A binder at this site has to satisfy two kinds of chemistry at once. The target, a Fur family transcriptional regulator from Bacteroidales, presents helices where nonpolar side chains lie among charged ones, and beside them a polar loop with exposed backbone. The binder is a nanobody, numbered sequentially along its chain rather than by an antibody scheme.

Target sequence: MDMDAYLDILKQREIRPTAIRLLILKAMMRFERAFSLLDLENELDTVDKSTASRTINLFLDHHLIHCIDDGSGSLKYSVCGNDCNCSVSELHAHFYCLK

Starting nanobody: QVQLQESGGGLVQAGGSLRLSCAASGNNVKFIAMGWYRQAPGKERELVASINLGGGTKYADSVKGRFTISRDNAKNTVYLQMNSLKPEDTAVYYCAAISVSSFPFTRLGEKTADYWGQGTQVTVSS

In silico complex, binder last:
């Protein structure tokens, strides 16, 4: 089951798994590149903005995702290890995620 | 013990199609990425296609538009549909995977895979 793999990822980052956290992580991992809060909200029909935002902050604090500056002027995020093609940013992102 | 087993290789004429399969067996391991490498005689092994847990895919430039990777998450099985085959596609194709335990190292291509199959020969005749 693909949910079992998401469960293991949350546990490895010391995040208590909940149904909502698993759903949000699964949605985040569908993005091929950096995503915004709005991108995440649009992917998730049943999760309100405050829940998505709190979960982003939780995942940031536990090094499951990291911030990306893509030059667009809005905050972007990426699941650690799923970054595309930013070699200098990727180096800093990998160090952050390994902590 | 985890094993990756490829199947579906063989001899095919140029312009033809093959579908490779890779099934994982053994201990109850979960994968965060699976994919295919190939190695032609006298060449370095190269990443052909990969698919991650979230469904994100990556392809070598030489196979884009012709090959499609897909994954059956319930069975830890990955497939490579190879269309419009060319003689330069002739190689041994290897299945590879990264375990969930290797998170956050989740990408084939820039990180050594945790598991490898024994390889299956694909030969494309003119």

All structures and effects here are computed predictions of the interface, not measurements. Each step makes swaps in the nanobody and is compared with the parent, the best design so far.

Step 1 swaps Leu53 to Lys, Phe103 to Tyr and Thr106 to Ile, and is predicted to be very damaging. In the parent, Leu53 in CDR2 lies against the target's Ala5, Tyr6 and Met29. In CDR3, Phe103 nestles among the target's Ile9, Gln12, Arg13, Leu64 and Val79, while Thr106 hydrogen bonds to its Gly81 backbone. The variant has no reliable pose, perhaps because it adds polarity to greasy contacts and removes a hydroxyl from a polar one.

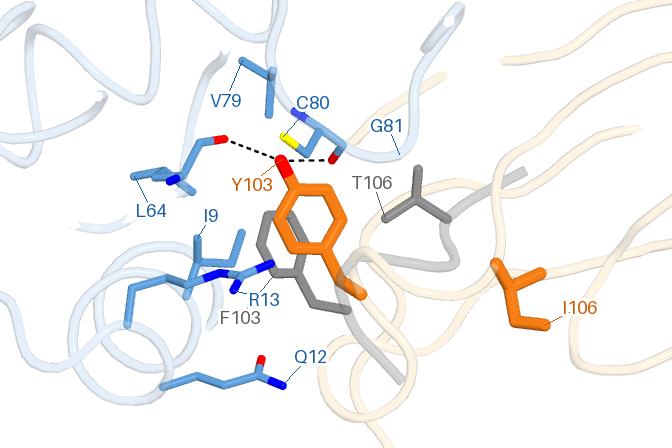
Phe103 to Tyr and Thr106 to Ile near the target's Ile9, Leu64 and Gly81, with old side chains gray, new ones orange and target residues blue. In every panel, a dashed line is a polar contact in that particular model; some don't hold up in repeat predictions, and the text doesn't count them.

Step 2 tries Leu53 to Phe, Gly54 to Arg and Phe103 to Ile, a set predicted to be damaging. Gly54 only grazes the target's Tyr6, Met29 and Arg30, so arginine could bring crowding and charge repulsion. With no dependable pose and both hydrophobic contacts reshaped too, the cause stays open.

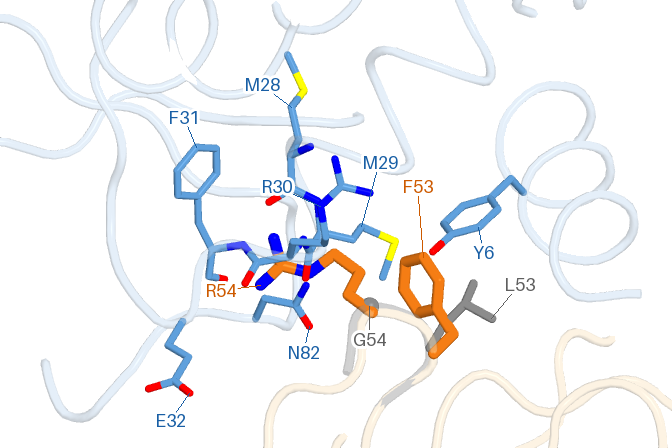
Leu53 to Phe and Gly54 to Arg, laid onto the parent's pose near the target's Tyr6, Met29 and Arg30.

Step 3, Asn52 to Arg, is predicted to be advantageous. This CDR2 asparagine hardly reaches the target's Met29 and Asn82, whereas arginine hydrogen bonds to Asn82. A longer hydrogen bond donor seems to bridge the gap, and this design becomes the parent.

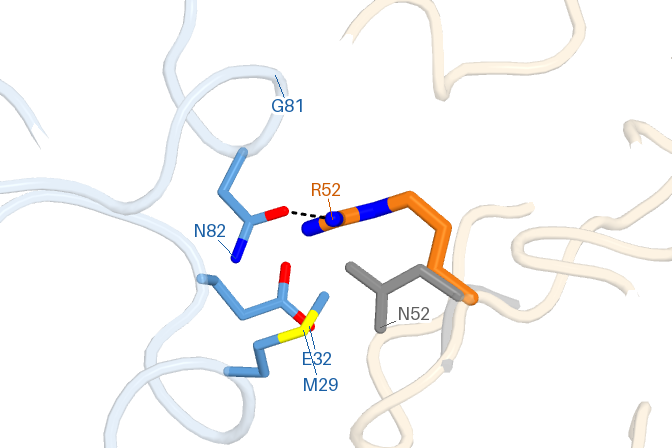
Asn52 to Arg beside the target's Met29, Glu32 and Asn82.

In step 4, Val100 to Pro is predicted to be severely damaging. The CDR3 valine rests on the target's Ala5, and the proline variant finds no convincing placement. Proline restricts the backbone, which may disturb the loop in this parent.

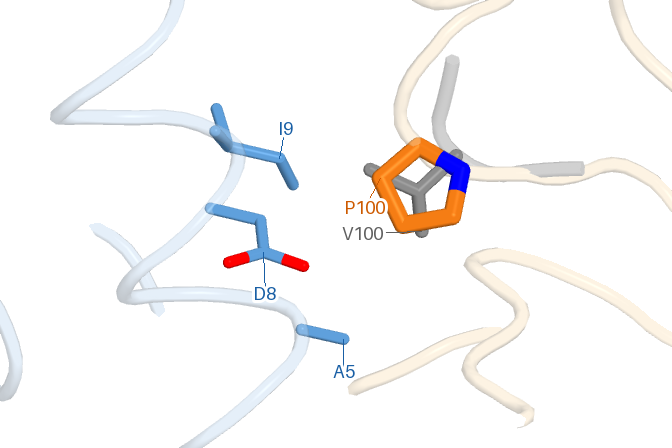
Val100 to Pro beside the target's Ala5, Asp8 and Ile9.

Step 5 swaps Thr106 to Arg, which is also predicted to be highly damaging. Threonine hydrogen bonds to the target's Gly81 backbone, while the arginine variant cannot be placed reliably. A short polar side chain probably suits this close approach better.

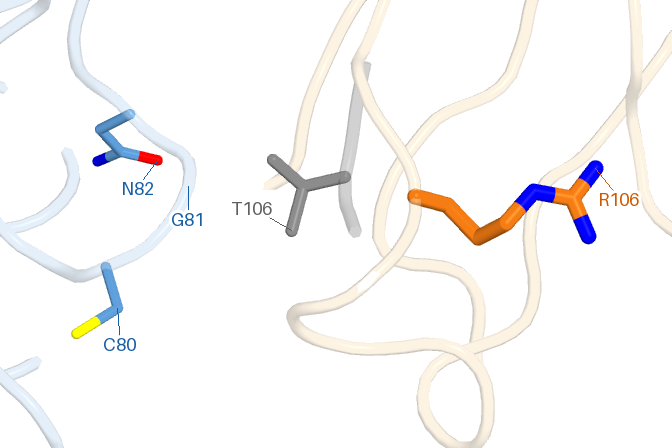
Thr106 to Arg, laid onto the parent's pose by the target's Cys80, Gly81 and Asn82.

Step 6 combines Leu53 to Ile, Pro104 to Met and Phe105 to Leu, and is predicted to be very damaging. In the parent's CDR3, Pro104 meets the target's Cys80, Cys97 and Leu98, and Phe105 meets its His94 and Leu98. All the replacements are hydrophobic, yet the pose becomes uncertain, suggesting that shape or loop rigidity matters too.

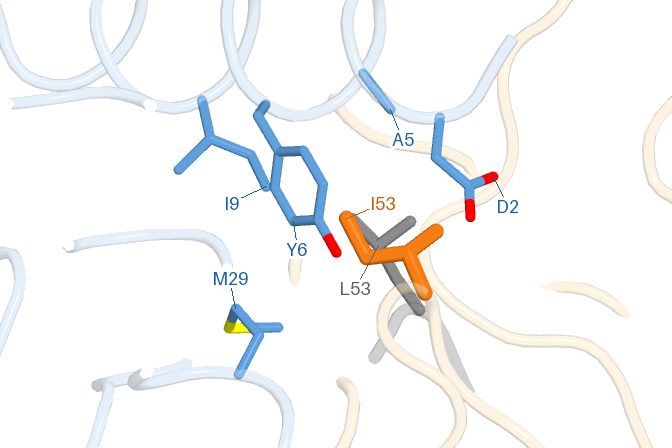
Leu53 to Ile among the target's Ala5, Tyr6 and Met29.

For step 7, Lys30 to His, Arg52 to Leu and Pro104 to Gln are together predicted to be strongly damaging. Lys30 in CDR1 lies along the target's Asp4 and Ala5 and forms a salt bridge with Asp8. Histidine is shorter and mostly neutral, and leucine cannot replace Arg52's hydrogen bond. Either loss, or that of the proline, could explain why no clear pose emerges.

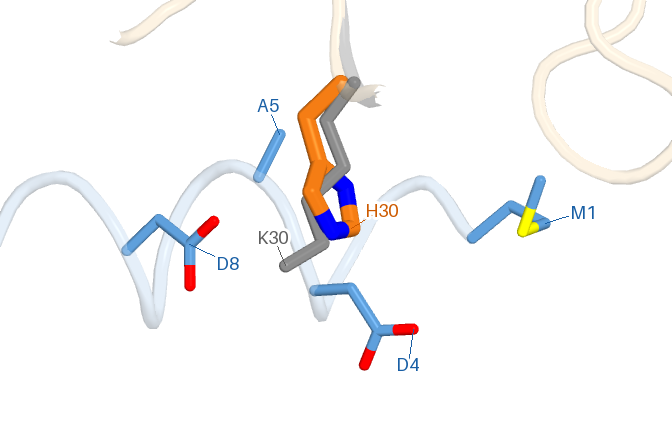
Lys30 to His, laid onto the parent's pose near the target's Asp4, Ala5 and Asp8.

Step 8 brings Arg52 to His, Thr57 to Phe and Arg107 to Glu, and is predicted to be heavily damaging. In the parent, Thr57 in CDR2 makes a backbone hydrogen bond with the target's Glu32, and Arg107 in CDR3 bonds to the backbone of its Gly81 and Asn82. The variant's placement is unreliable. Trading arginines for histidine and an acid near the target's Glu32 and Asp83 is a plausible cause.

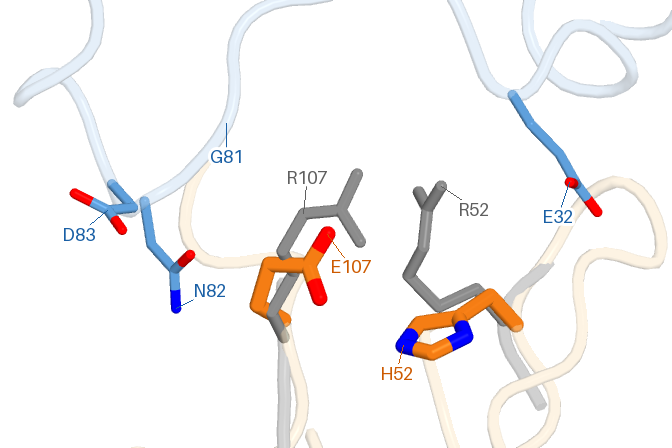
Arg107 to Glu and Arg52 to His near the target's Glu32, Asn82 and Asp83.

Step 9, with Gly54 to Leu, Pro104 to Arg and Phe105 to Tyr, is predicted to be very damaging. Gly54 now makes a backbone hydrogen bond with the target's Tyr6, which added bulk might disrupt, and arginine puts charge where proline meets nonpolar groups. No trustworthy pose is available to separate these possibilities.

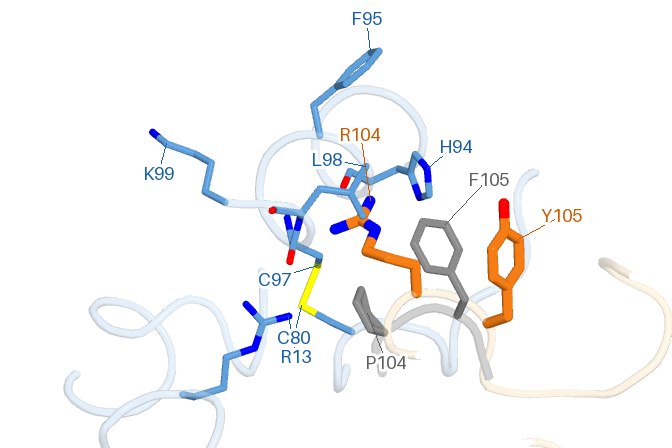
Pro104 to Arg and Phe105 to Tyr, laid onto the parent's pose by the target's Cys80, His94 and Leu98.

In step 10, the swaps Leu53 to Glu, Phe103 to Gly and Phe105 to Ile are predicted to be severely damaging. Glycine removes the ring that spans the target's Ile9, Leu64 and Val79, and glutamate sets a charge against its Ala5 and Met29. Both could contribute to the loss of a defined pose.

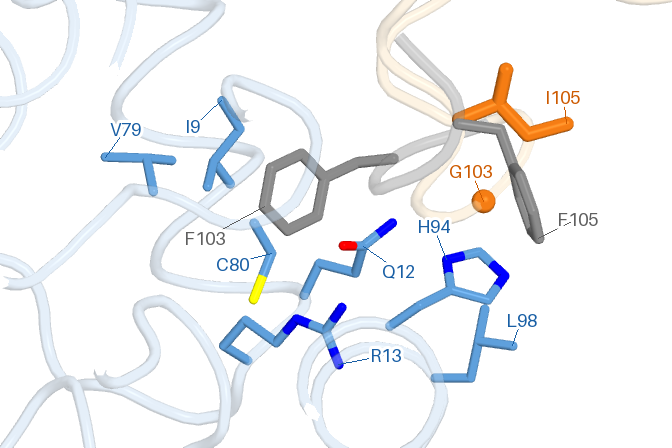
Phe103 to Gly and Phe105 to Ile, laid onto the parent's pose near the target's Ile9, Val79 and Leu98.

Step 11 makes Arg52 to Asn, Gly56 to Arg and Ser101 to Tyr, and is predicted to be damaging. The new contacts look useful: Arg56 in CDR2 leans on the target's Glu32, which glycine only brushed, and Tyr101 in CDR3 hydrogen bonds to its Asp8. The binder's Ile32 and Leu53 gain contacts too. However, Asn52 gives up the bond to the target's Asn82, and step 3 suggests this reversal is costly.

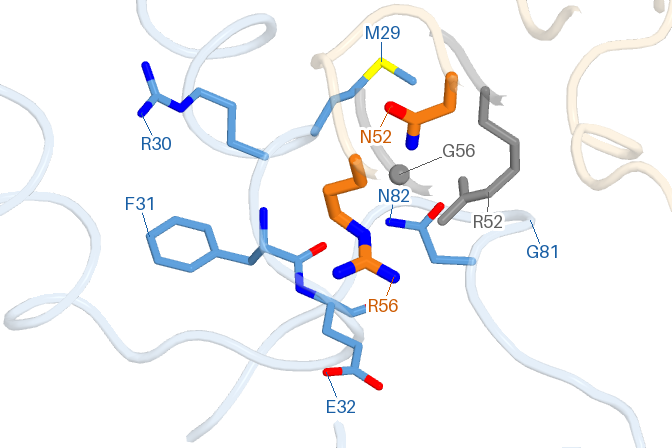
Gly56 to Arg and Arg52 to Asn near the target's Met29, Glu32 and Asn82.

Step 12 swaps Ile32 to Gly, Leu53 to Ile and Gly56 to His, which is predicted to be highly damaging. The binder's Ile32, in CDR1, only skims the target's Ile9 and Met29, so its contacts explain little of why the pose is lost. Leu53 to Ile recurs from step 6, making it a suspect, though it is never tested alone.

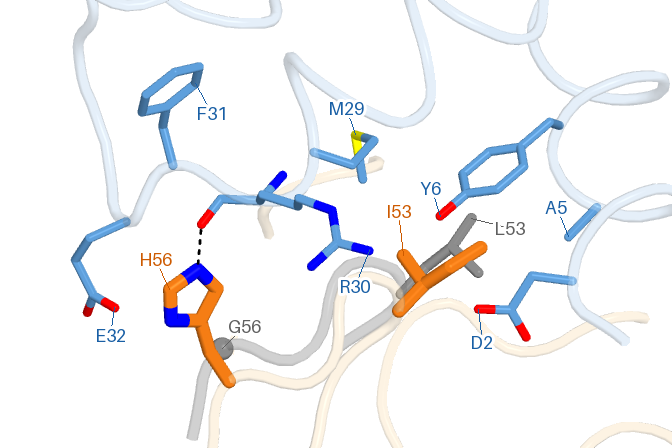
Leu53 to Ile and Gly56 to His near the target's Tyr6, Met29 and Glu32.

Step 13, Gly56 to Asp, is predicted to be very damaging and leaves no credible pose. The glycine sits just off the target's Glu32, so repulsion between carboxylates is the natural inference.

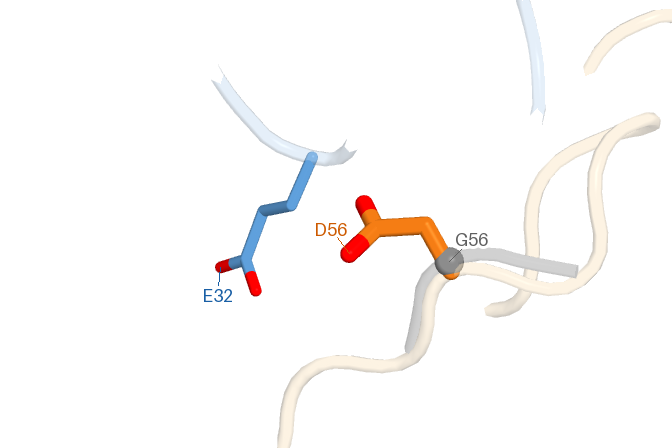
Gly56 to Asp next to the target's Glu32.

Step 14 joins Val29 to Pro, Lys30 to Arg and Val100 to Pro, and is predicted to be advantageous. Pro29 in CDR1 just reaches the target's Met1, where valine had no steady contact, and Arg30 keeps the salt bridge to Asp8. Pro100 covers the target's Asp8 as well as Ala5, and the binder's Ile32 settles against Ile9. Since Pro100 alone fares badly in step 4, its effect apparently depends on the CDR1 swaps, though the contacts do not show how. All three carry forward.

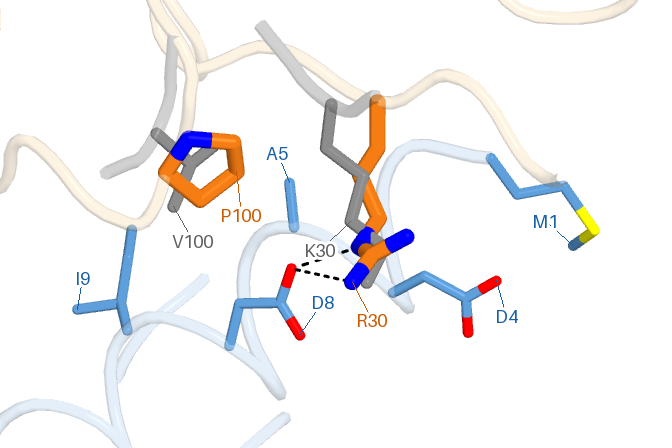
Lys30 to Arg and Val100 to Pro along the target's Asp4, Ala5 and Asp8.

Step 15 tries Thr106 to Arg on the new parent, where it is again predicted to be strongly damaging. A well-defined complex, with threonine bonded to the target's Gly81 backbone, gives way to an uncertain one, so the mismatch appears in both backgrounds.

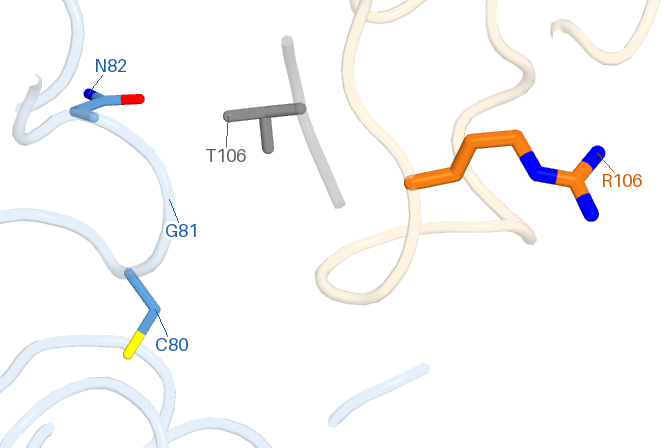
Thr106 to Arg, laid onto the parent's pose beside the target's Gly81 and Asn82.

Step 16 swaps Gly56 to Val, Phe105 to Ile and Gly109 to Glu, and is predicted to be strongly advantageous. Val56 packs against the target's Glu32 without bringing a like charge. In CDR3, Ile105 gives up phenylalanine's contact with the target's Leu98, and the previously distant position 109 now brushes Asn85 and Ser87. The binder's Arg52 gains packing on Met29, while Arg107 trades its backbone bond to Gly81 for one to Cys84. No single swap can be credited, and all are kept.

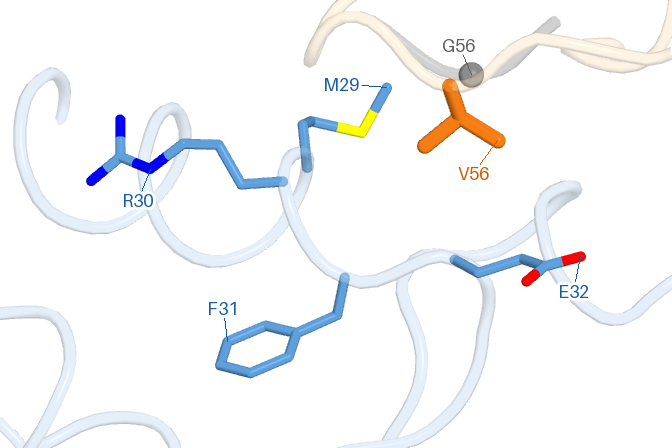
Gly56 to Val beside the target's Met29, Arg30, Phe31 and Glu32.

This is the best design overall, predicted to be far better than the start and to have a confidently modelled interface.

Final nanobody: QVQLQESGGGLVQAGGSLRLSCAASGNNPRFIAMGWYRQAPGKERELVASIRLGGVTKYADSVKGRFTISRDNAKNTVYLQMNSLKPEDTAVYYCAAISPSSFPITRLEEKTADYWGQGTQVTVSS

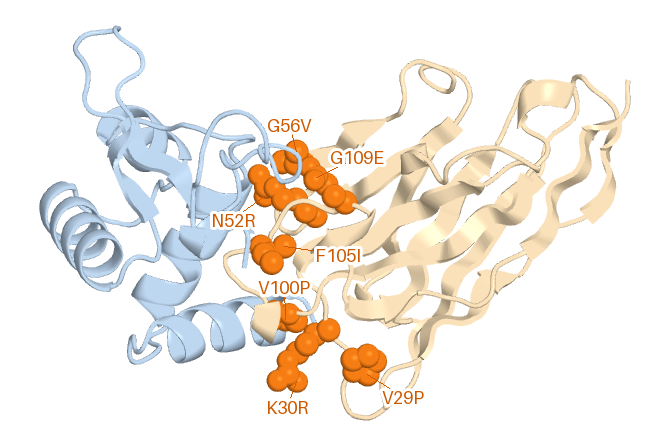
The final complex, with the target pale blue, the nanobody pale orange and side chains that differ from the start as orange spheres.

For this target, the predictions favor a hydrophobic center with polar contacts around it. The binder's Leu53 covers the target's Ala5, Tyr6 and Met29, Phe103 lies among Ile9, Leu64 and Val79, and Pro104 meets Cys80 and Cys97. Every variant altering these binder positions fares worse, although always with other swaps present. Around them, the models favor a long cation at binder position 30 for the target's Asp8, and arginine at 52, which ends up bonding to the backbone of Met29, Phe31 and Glu32. The target's loop from Gly81 to Cys84 takes hydrogen bonds from the short Thr106 and the long Arg107, while framework Arg71 and Asn73 engage its Asp2.

A small nonpolar side chain suits binder position 56 in the best design, and an aromatic at 105 appears dispensable there. The clearest things to avoid are aspartate at 56, arginine at 106, and proline at 100 without the accompanying CDR1 swaps.